Engineer: A tyrosine on a strand, amid helices and loops, marks this site on a bacterial protein annotated as a mitochondrial resolvase Ydc2 catalytic domain-containing protein.

The target is: MKILSFDVGIKNLAYCLIDDKDYTIEDWGILNISIDSVCDHCNKITGKQCDKVARVIDPDGFKLCSSHKSLKIYKNNKKKNIPKQKNPVLLIGKNMVSELDKKTNFLSVDCVLIENQPALKNPTMKTVQMLLYSYFLIHGVTNETSPLQNIEMINARNKLKVYKGPPIECSIKDKYKKTKFLGIEYCKIMIQENQIMKQEFINQFLQSKKQDDLSDAYLQGMYWLLK

The starting nanobody, numbered sequentially along its chain, is: QVQLQESGGGLVQAGGSLRLSCAASGRTDSIYSMGWFRQAPGKEREFVAAIRRGRGGTNYADSVKGRFTISRDNAKNTVYLQMNSLKPEDTAVYYCAANTNFLRLRKYDYWGQGTQVTVSS

Co-folded model of the target and the binder:
């Protein structure tokens, strides 16, 4: 059985595709669904584009972050604030469908898991979760060419209980920060303990700036499989 | 700290049936997979079937698919192997094994003593 586990955010979808044959990862990553504008400034030496959120647009159409908007090469005194999106749900949905369409292997899984976060704190988050649900309903469950039979909205509160290794010392007192730290450490240990885990995924996780999102998707899927 | 006890082996004619049992005791809450392996004289031990905790289901070697069925009684901590349409090549010592680390599913940490199955032509 192959499962696809999602940790849903309004800017990012973290996902982990797990094959339960040996509890190995087949695909792991983050899909960017953000509607934020990106800074157009490029480093003069490396040519690398600044990827920070753009806040202003200059008269020549350059979109600039807070750091680069002050550079003299941009026409500073005529800059406008980037306007607020009128229909953020539609644009998020378009970005989501575009990213998901690139992942044809997602429709070859047997089950999709979506974390059911409390809707009352962020109604936009619940809308994004249901857009994701609808994608797999339309292209997976109702499509005879897909093996996808089930989409579950799940409670991920207990996902850390999947860890059965030695206790990890943690002096962090804040419950939220402690949970994030332990999730990353548990994921790190578990993926390295599995001797048939592809090294590319271990390296990807260890080098990622988004280890908390990646670990949440992985631990959620593993907990669901082993519960 | 897991003990495994097989039973149900014996002599049977080709086309016949046997049911093997494996009773687990000790720290049975640590078991993630229980399985059957077999070893014929002069051959390497080979995988037959396994049943896993939770949503992991069952898996079988190709040579026994459709003839053998693995099942579990959680109340008794016992795993069964129903062997139907037995062939002379199924003759072997059958071992029960338990895995206690789901991150290393192919490593079985605990083994039974084995039970002889002999299929006559």
């Amino acid at each position: 059985m192959k499962i696809l586990s999602f940790d849903v955010g309004i800017k990012n979808l973290a996902y982990c595709l797990i094959d339960d044959k040996d509890y190995t990862i087949e695909d792991w990553g983050i899909l960017n669904i953000s509607i934020d504008s990106v800074c157009d400034h490029c480093n003069k030496i490396t040519g690398k584009q600044c990827d920070k959120v753009a806040r202003v647009i200059d008269p020549d159409g350059f979109k600039l972050c807070s750091s680069h908007k002050s550079l003299k090469i941009y026409k500073n005194n005529k800059k406008k604030n980037i306007p607020k999106q009128k229909n953020p749900v539609l644009l998020i949905g378009k970005n989501m469908v575009s990213e998901l369409d690139k992942k044809t292997n997602f429709l070859s899984v047997d089950c999709v898991l979506i974390e059911n976060q409390p809707a009352l704190k962020n109604p936009t988050m619940k809308t994004v979760q249901m857009l994701l649900y609808s994608y797999f309903l339309i292209h997976g469950v109702t499509n005879e060419t897909s093996p996808l039979q089930n989409i579950e909205m799940i409670n991920a509160r207990n996902k850390l209980k999947v860890y059965k290794g030695p206790p990890i010392e943690c002096s962090i007192k804040d419950k939220y920060k402690k949970t994030k730290f332990l999730g990353i450490e548990y994921c790190k240990i578990m993926i390295q303990e599995n001797q048939i885990m592809k090294q590319e995924f271990i390296n990807q996780f260890l080098q990622s700036k988004k280890q908390d999102d990646l670990s949440d998707a992985y631990l959620q899927g593993m907990y669901w499989l082993l519960k | 700290q897991v003990q495994l006890q097989e039973s149900g082996g014996g002599l049977v004619q080709a086309g016949g049936s046997l049911r093997l049992s494996c009773a687990a005791s000790g720290r049975t809450d640590s078991i993630y997979s229980m399985g059957w392996f077999r070893q014929a004289p002069g051959k390497e031990r080979e995988f037959v079937a396994a049943i896993r905790r939770g949503r992991g289901g069952t898996n079988y070697a190709d040579s026994v698919k459709g003839r053998f069925t693995i099942s579990r009684d959680n109340a008794k901590n016992t795993v069964y192997l129903q062997m139907n349409s037995l062939k002379p090549e199924d003759t072997a010592v059958y071992y029960c094994a338990a895995n206690t680390n789901f991150l290393r599913l192919r490593k079985y940490d605990y083994w039974g003593q084995g039970t002889q199955v002999t299929v006559s032509s």

Analyst: Every structure and binding outcome here comes from computation rather than measurement.

Engineer: The first mutant swaps the binder's Arg52 to Gln, Phe102 to Tyr and Arg104 to Val. Is it predicted to be stronger or weaker?

Analyst: Far weaker, with no reliable pose. Originally, Arg52 in CDR2 forms a salt bridge with target Asp20. In CDR3, Arg104 pairs with target Glu193, and Phe102 rests against target Tyr23, Met190, Met222 and Leu226. Losing charges or adding a hydroxyl to that greasy patch could each hurt.

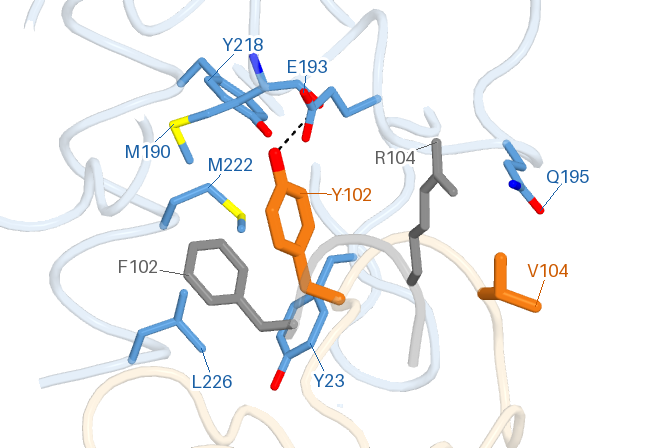
Phe102 to Tyr and Arg104 to Val, old side chains gray and new orange, with target residues including Tyr23, Met190 and Glu193 in blue. In every panel, a dashed line is a polar contact in that particular model; the text counts only contacts that most of the models share.

Engineer: What's the predicted outcome of Arg53 to Val?

Analyst: A large reduction in binding, so the starting design stays. This CDR2 arginine only grazes target Tyr23, Leu225 and Leu226, and those contacts don't explain the loss.

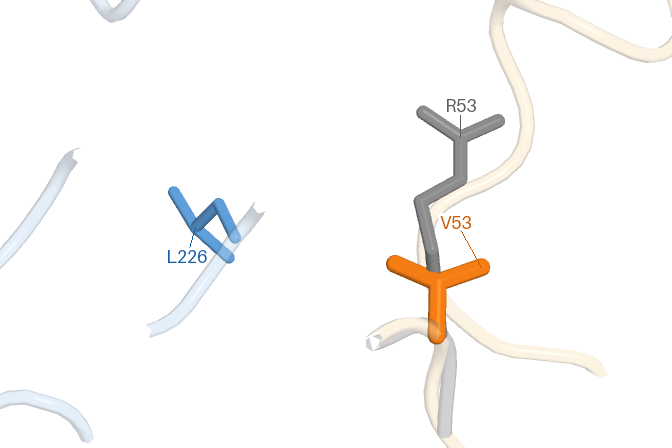
Arg53 to Val beside target Leu226.

Engineer: Would you expect Thr28 to Asp, Arg53 to Val and Leu105 to Ser together to destabilise the complex?

Analyst: No, it is predicted to be stabilised, and all three carry forward in the best design so far. In CDR3, Leu105 lies against target Asp22 and Tyr23, whereas Ser105 hydrogen-bonds to Asp22, plausibly suiting that acid better. Neither Val53 nor CDR1 position 28 makes steady contact.

Elsewhere, binder Tyr32 gains packing with target Tyr23, and binder Arg106 with target Ile196. Binder Arg104 loses its contacts with target Gln195 and the Glu193 backbone. No single swap earns the credit, and Val53's effect apparently depends on context.

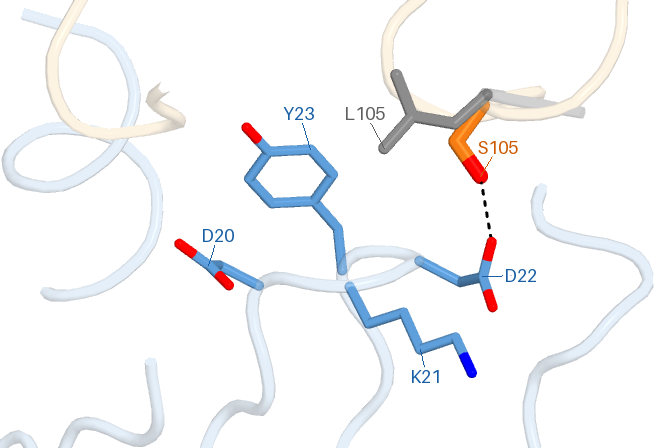
Leu105 to Ser with target Asp20, Lys21, Asp22 and Tyr23.

Engineer: Does combining Tyr32 to Phe, Arg55 to Ser and Ser105 to Asp reduce affinity?

Analyst: Yes, predicted affinity falls sharply. Tyr32 in CDR1 loses its hydroxyl near target Tyr23 and Leu226, and CDR2 loses the long side chain lying against target Trp224. Asp105 may also repel target Asp22, though these effects can't be separated here.

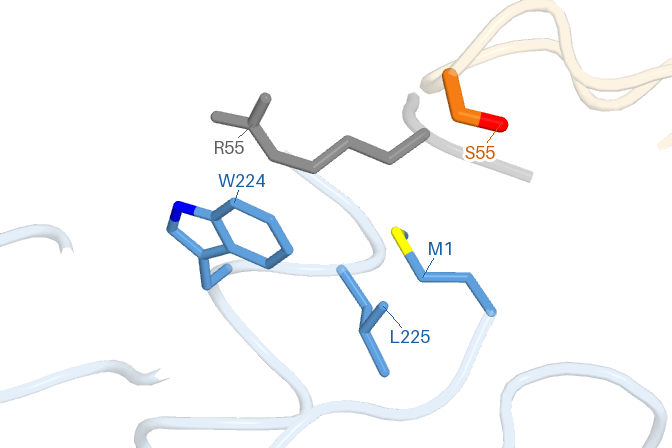
Arg55 to Ser, overlaid on the earlier pose, with target Trp224 and Leu225.

Engineer: After Arg55 to Ser alone, how well does the nanobody bind?

Analyst: Much less well, the prediction says. Arg55 packs against target Trp224 and hydrogen-bonds to its backbone, while its own backbone bonds to that of target Leu225. Serine could keep that last bond but is probably too short for the rest.

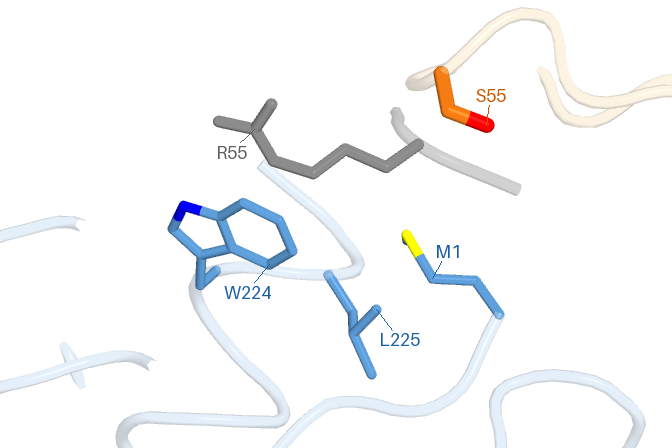
Arg55 to Ser on the earlier pose, near target Met1, Trp224 and Leu225.

Engineer: Is the Phe102 to Ile mutant stronger or weaker than the best design so far?

Analyst: It is predicted to be far weaker. Phe102 nestles among target Tyr23, Val162, Met190, Met222 and Leu226. Isoleucine is also hydrophobic, but its smaller, branched shape probably can't cover the patch as a flat ring does.

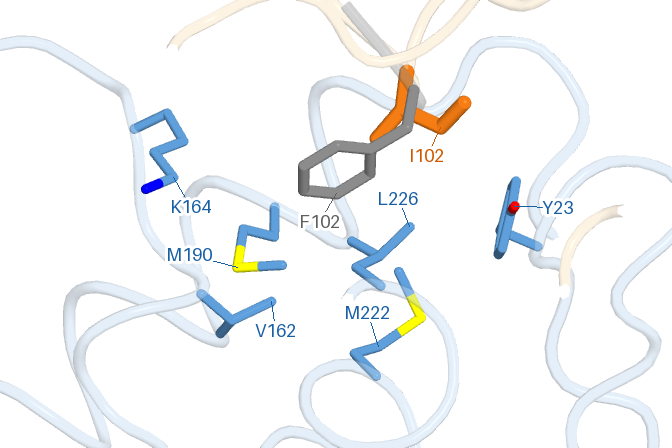
Phe102 to Ile amid target Tyr23, Val162, Met190, Met222 and Leu226.

Engineer: What's the binding outcome of Arg52 to Gly?

Analyst: A large predicted reduction. In the best design so far, Arg52 hydrogen-bonds to the backbone of target Asp20 and Lys21. Glycine has no side chain to reach that loop and may also loosen CDR2.

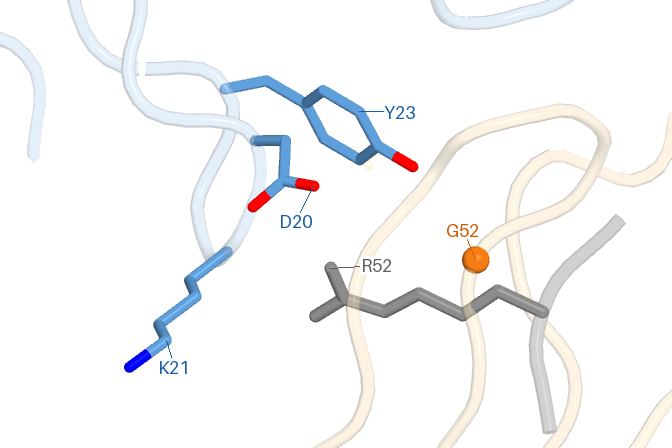
Arg52 to Gly with target Asp20, Lys21 and Tyr23.

Engineer: Would you expect Arg52 to Asn to destabilise the complex?

Analyst: Yes, severe destabilisation is expected. Asparagine can donate hydrogen bonds, but it is neutral and probably too short to reach the same target backbone.

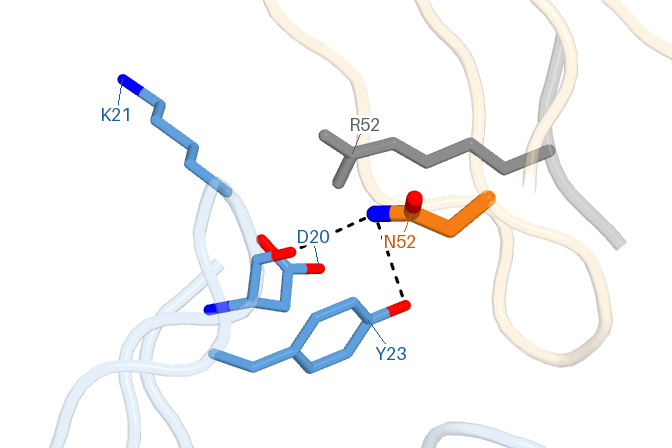
Arg52 to Asn with target Asp20, Lys21 and Tyr23.

Engineer: Do Arg52 to His, Leu103 to Lys and Arg104 to Asp together reduce affinity?

Analyst: Yes, modelled affinity drops steeply. Besides shortening position 52, they put a charge where Leu103 in CDR3 meets target Met190 and Glu193, and replace Glu193's salt-bridge partner with another acid. Any of these could contribute.

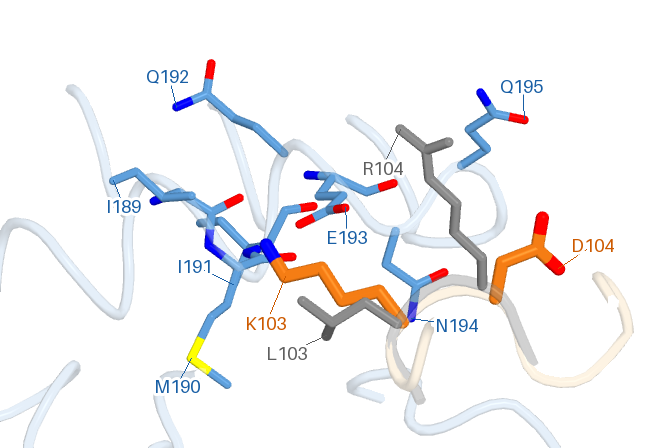
Leu103 to Lys and Arg104 to Asp, overlaid on the earlier pose, with target Ile189 through Gln195.

Engineer: After Phe102 to Ser, how well does it bind?

Analyst: Far less well, by prediction. A small, polar serine would leave the patch around target Met190 and Met222 largely uncovered, again suggesting that the ring's packing matters.

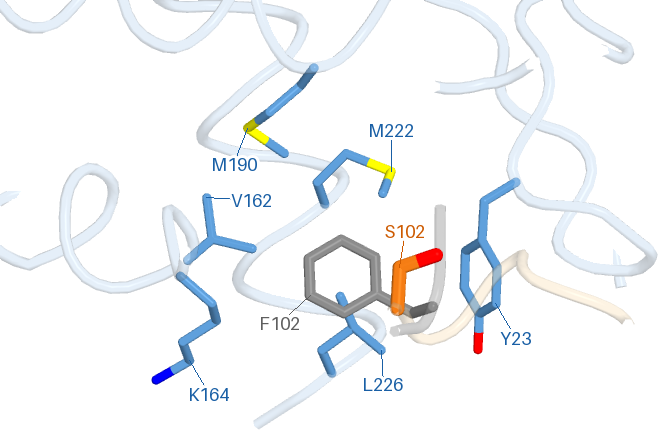
Phe102 to Ser on the earlier pose, amid target Tyr23, Met190, Met222 and Leu226.

Engineer: Which better describes the Ser33 to Ala mutant, stronger or weaker?

Analyst: Stronger in the prediction, and it becomes the best design so far. Neither residue at this CDR1 position steadily touches the target. However, binder Arg52 regains the salt bridge to target Asp20 seen at the start, while binder Tyr32 comes away from target Tyr23. The benefit may be indirect, through how the loops settle without the hydroxyl.

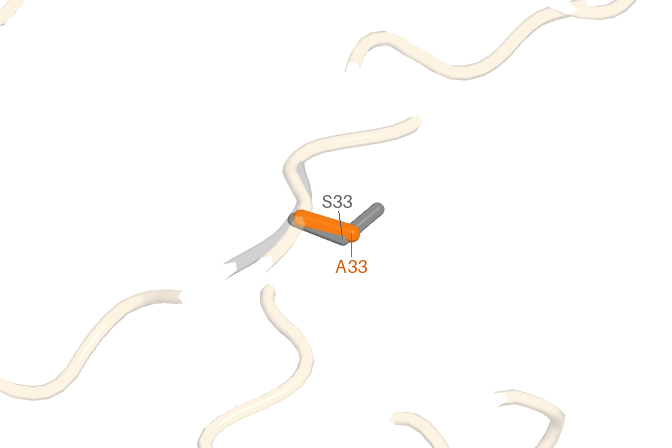
Ser33 to Ala, with no target residue close enough to draw.

Engineer: What's the binding outcome of Arg104 to Tyr?

Analyst: A large computed reduction. Arg104 forms a salt bridge with target Glu193, which neutral tyrosine cannot do, so the positive charge probably matters.

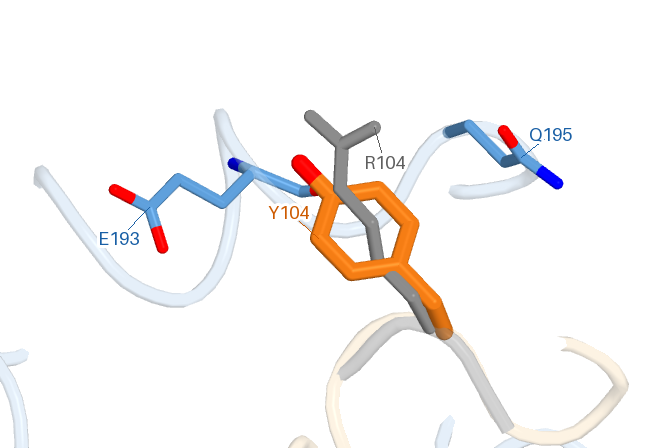
Arg104 to Tyr beside target Glu193 and Gln195.

Engineer: Would you expect Leu103 to Ile to destabilise the complex?

Analyst: Yes, it is predicted to be much less stable. Leu103 fits against target Met190, Glu193 and Asn194. Isoleucine is the same size but branches nearer the backbone, which may spoil that fit, though the mutant has no dependable pose to confirm it.

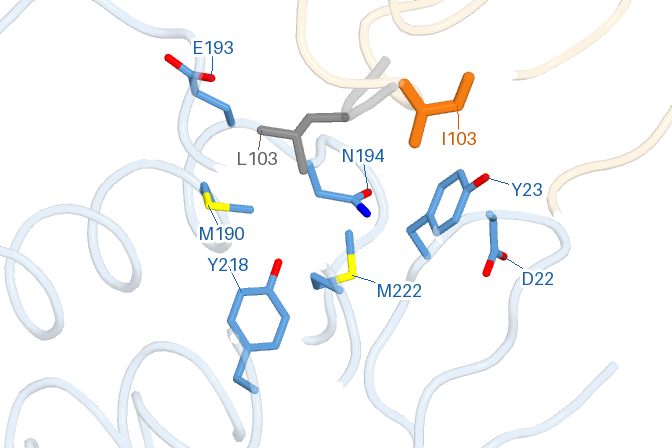
Leu103 to Ile with target residues including Met190, Glu193 and Asn194.

Engineer: Does combining Tyr32 to Ala, Asn101 to Asp and Ser105 to Gly reduce affinity?

Analyst: Yes, the predicted loss is large. Asn101 in CDR3 hydrogen-bonds to target Glu193, which aspartate may repel, and Gly105 lacks the hydroxyl that suits target Asp22. Tyr32 now only brushes target Lys164 and Leu226, but its swap can't be excluded as a cause.

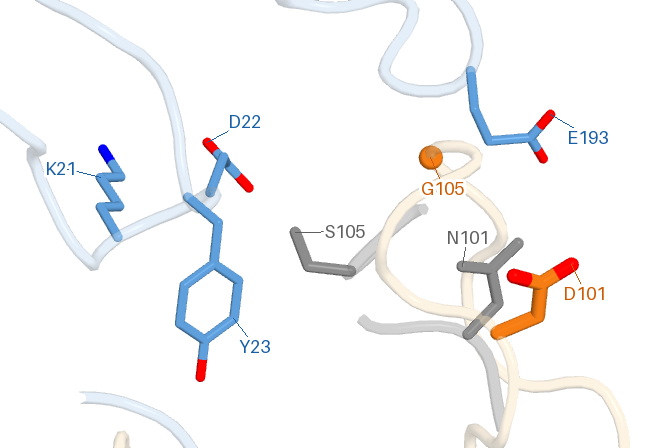
Ser105 to Gly and Asn101 to Asp, overlaid on the earlier pose, with target Asp22 and Glu193.

Engineer: After Phe102 to Ile, Leu103 to Phe and Arg104 to Gly, how well does it bind?

Analyst: Predicted binding is far poorer. Both side chains against target Met190 change shape, and the charge facing target Glu193 disappears. Ile102 is damaging alone in an earlier mutant, so it may account for much of this.

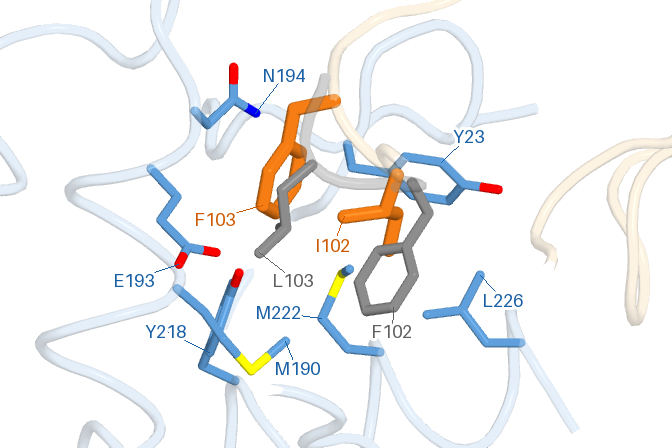
Leu103 to Phe and Phe102 to Ile with target Tyr23, Met190, Glu193 and Met222.

Engineer: Which design is best overall?

Analyst: The one carrying Thr28 to Asp, Ser33 to Ala, Arg53 to Val and Leu105 to Ser. It is predicted to bind far better than the start, with moderate confidence in its interface.

Its sequence is: QVQLQESGGGLVQAGGSLRLSCAASGRDDSIYAMGWFRQAPGKEREFVAAIRVGRGGTNYADSVKGRFTISRDNAKNTVYLQMNSLKPEDTAVYYCAANTNFLRSRKYDYWGQGTQVTVSS

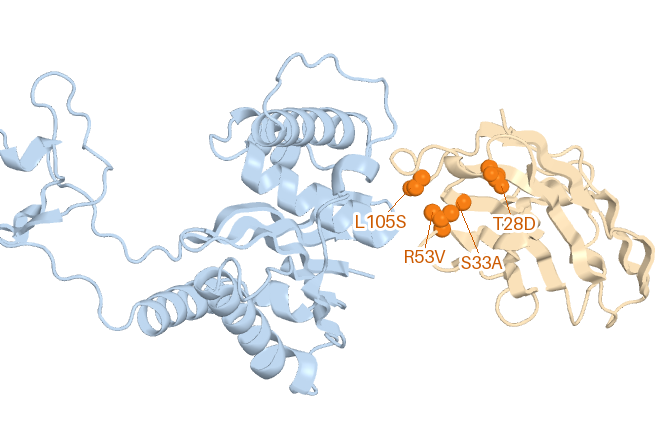
The final complex, target pale blue and binder pale orange, with side chains that differ from the start as orange spheres.

Engineer: What does this target want from a binder?

Analyst: The predictions favor a closely fitted hydrophobic centre: binder Phe102 against target Tyr23, Met190, Met222 and Leu226, with binder Leu103 alongside. Around it they favor long, positive side chains, with binder Arg52 at target Asp20, Arg104 at target Glu193 and Arg55 along target Trp224. Binder Arg106 also pairs with target Asp22, though no swap tests it.

Neutral hydrogen bonders appear to suit binder positions 101 and 105, on evidence from combined swaps only, and alanine is preferred over serine at 33. The predictions argue against shortening the arginines at 52 and 55, removing the charge at 104, or reshaping 102 and 103 even conservatively. More tentatively, they disfavor acids facing target Asp22 or Glu193.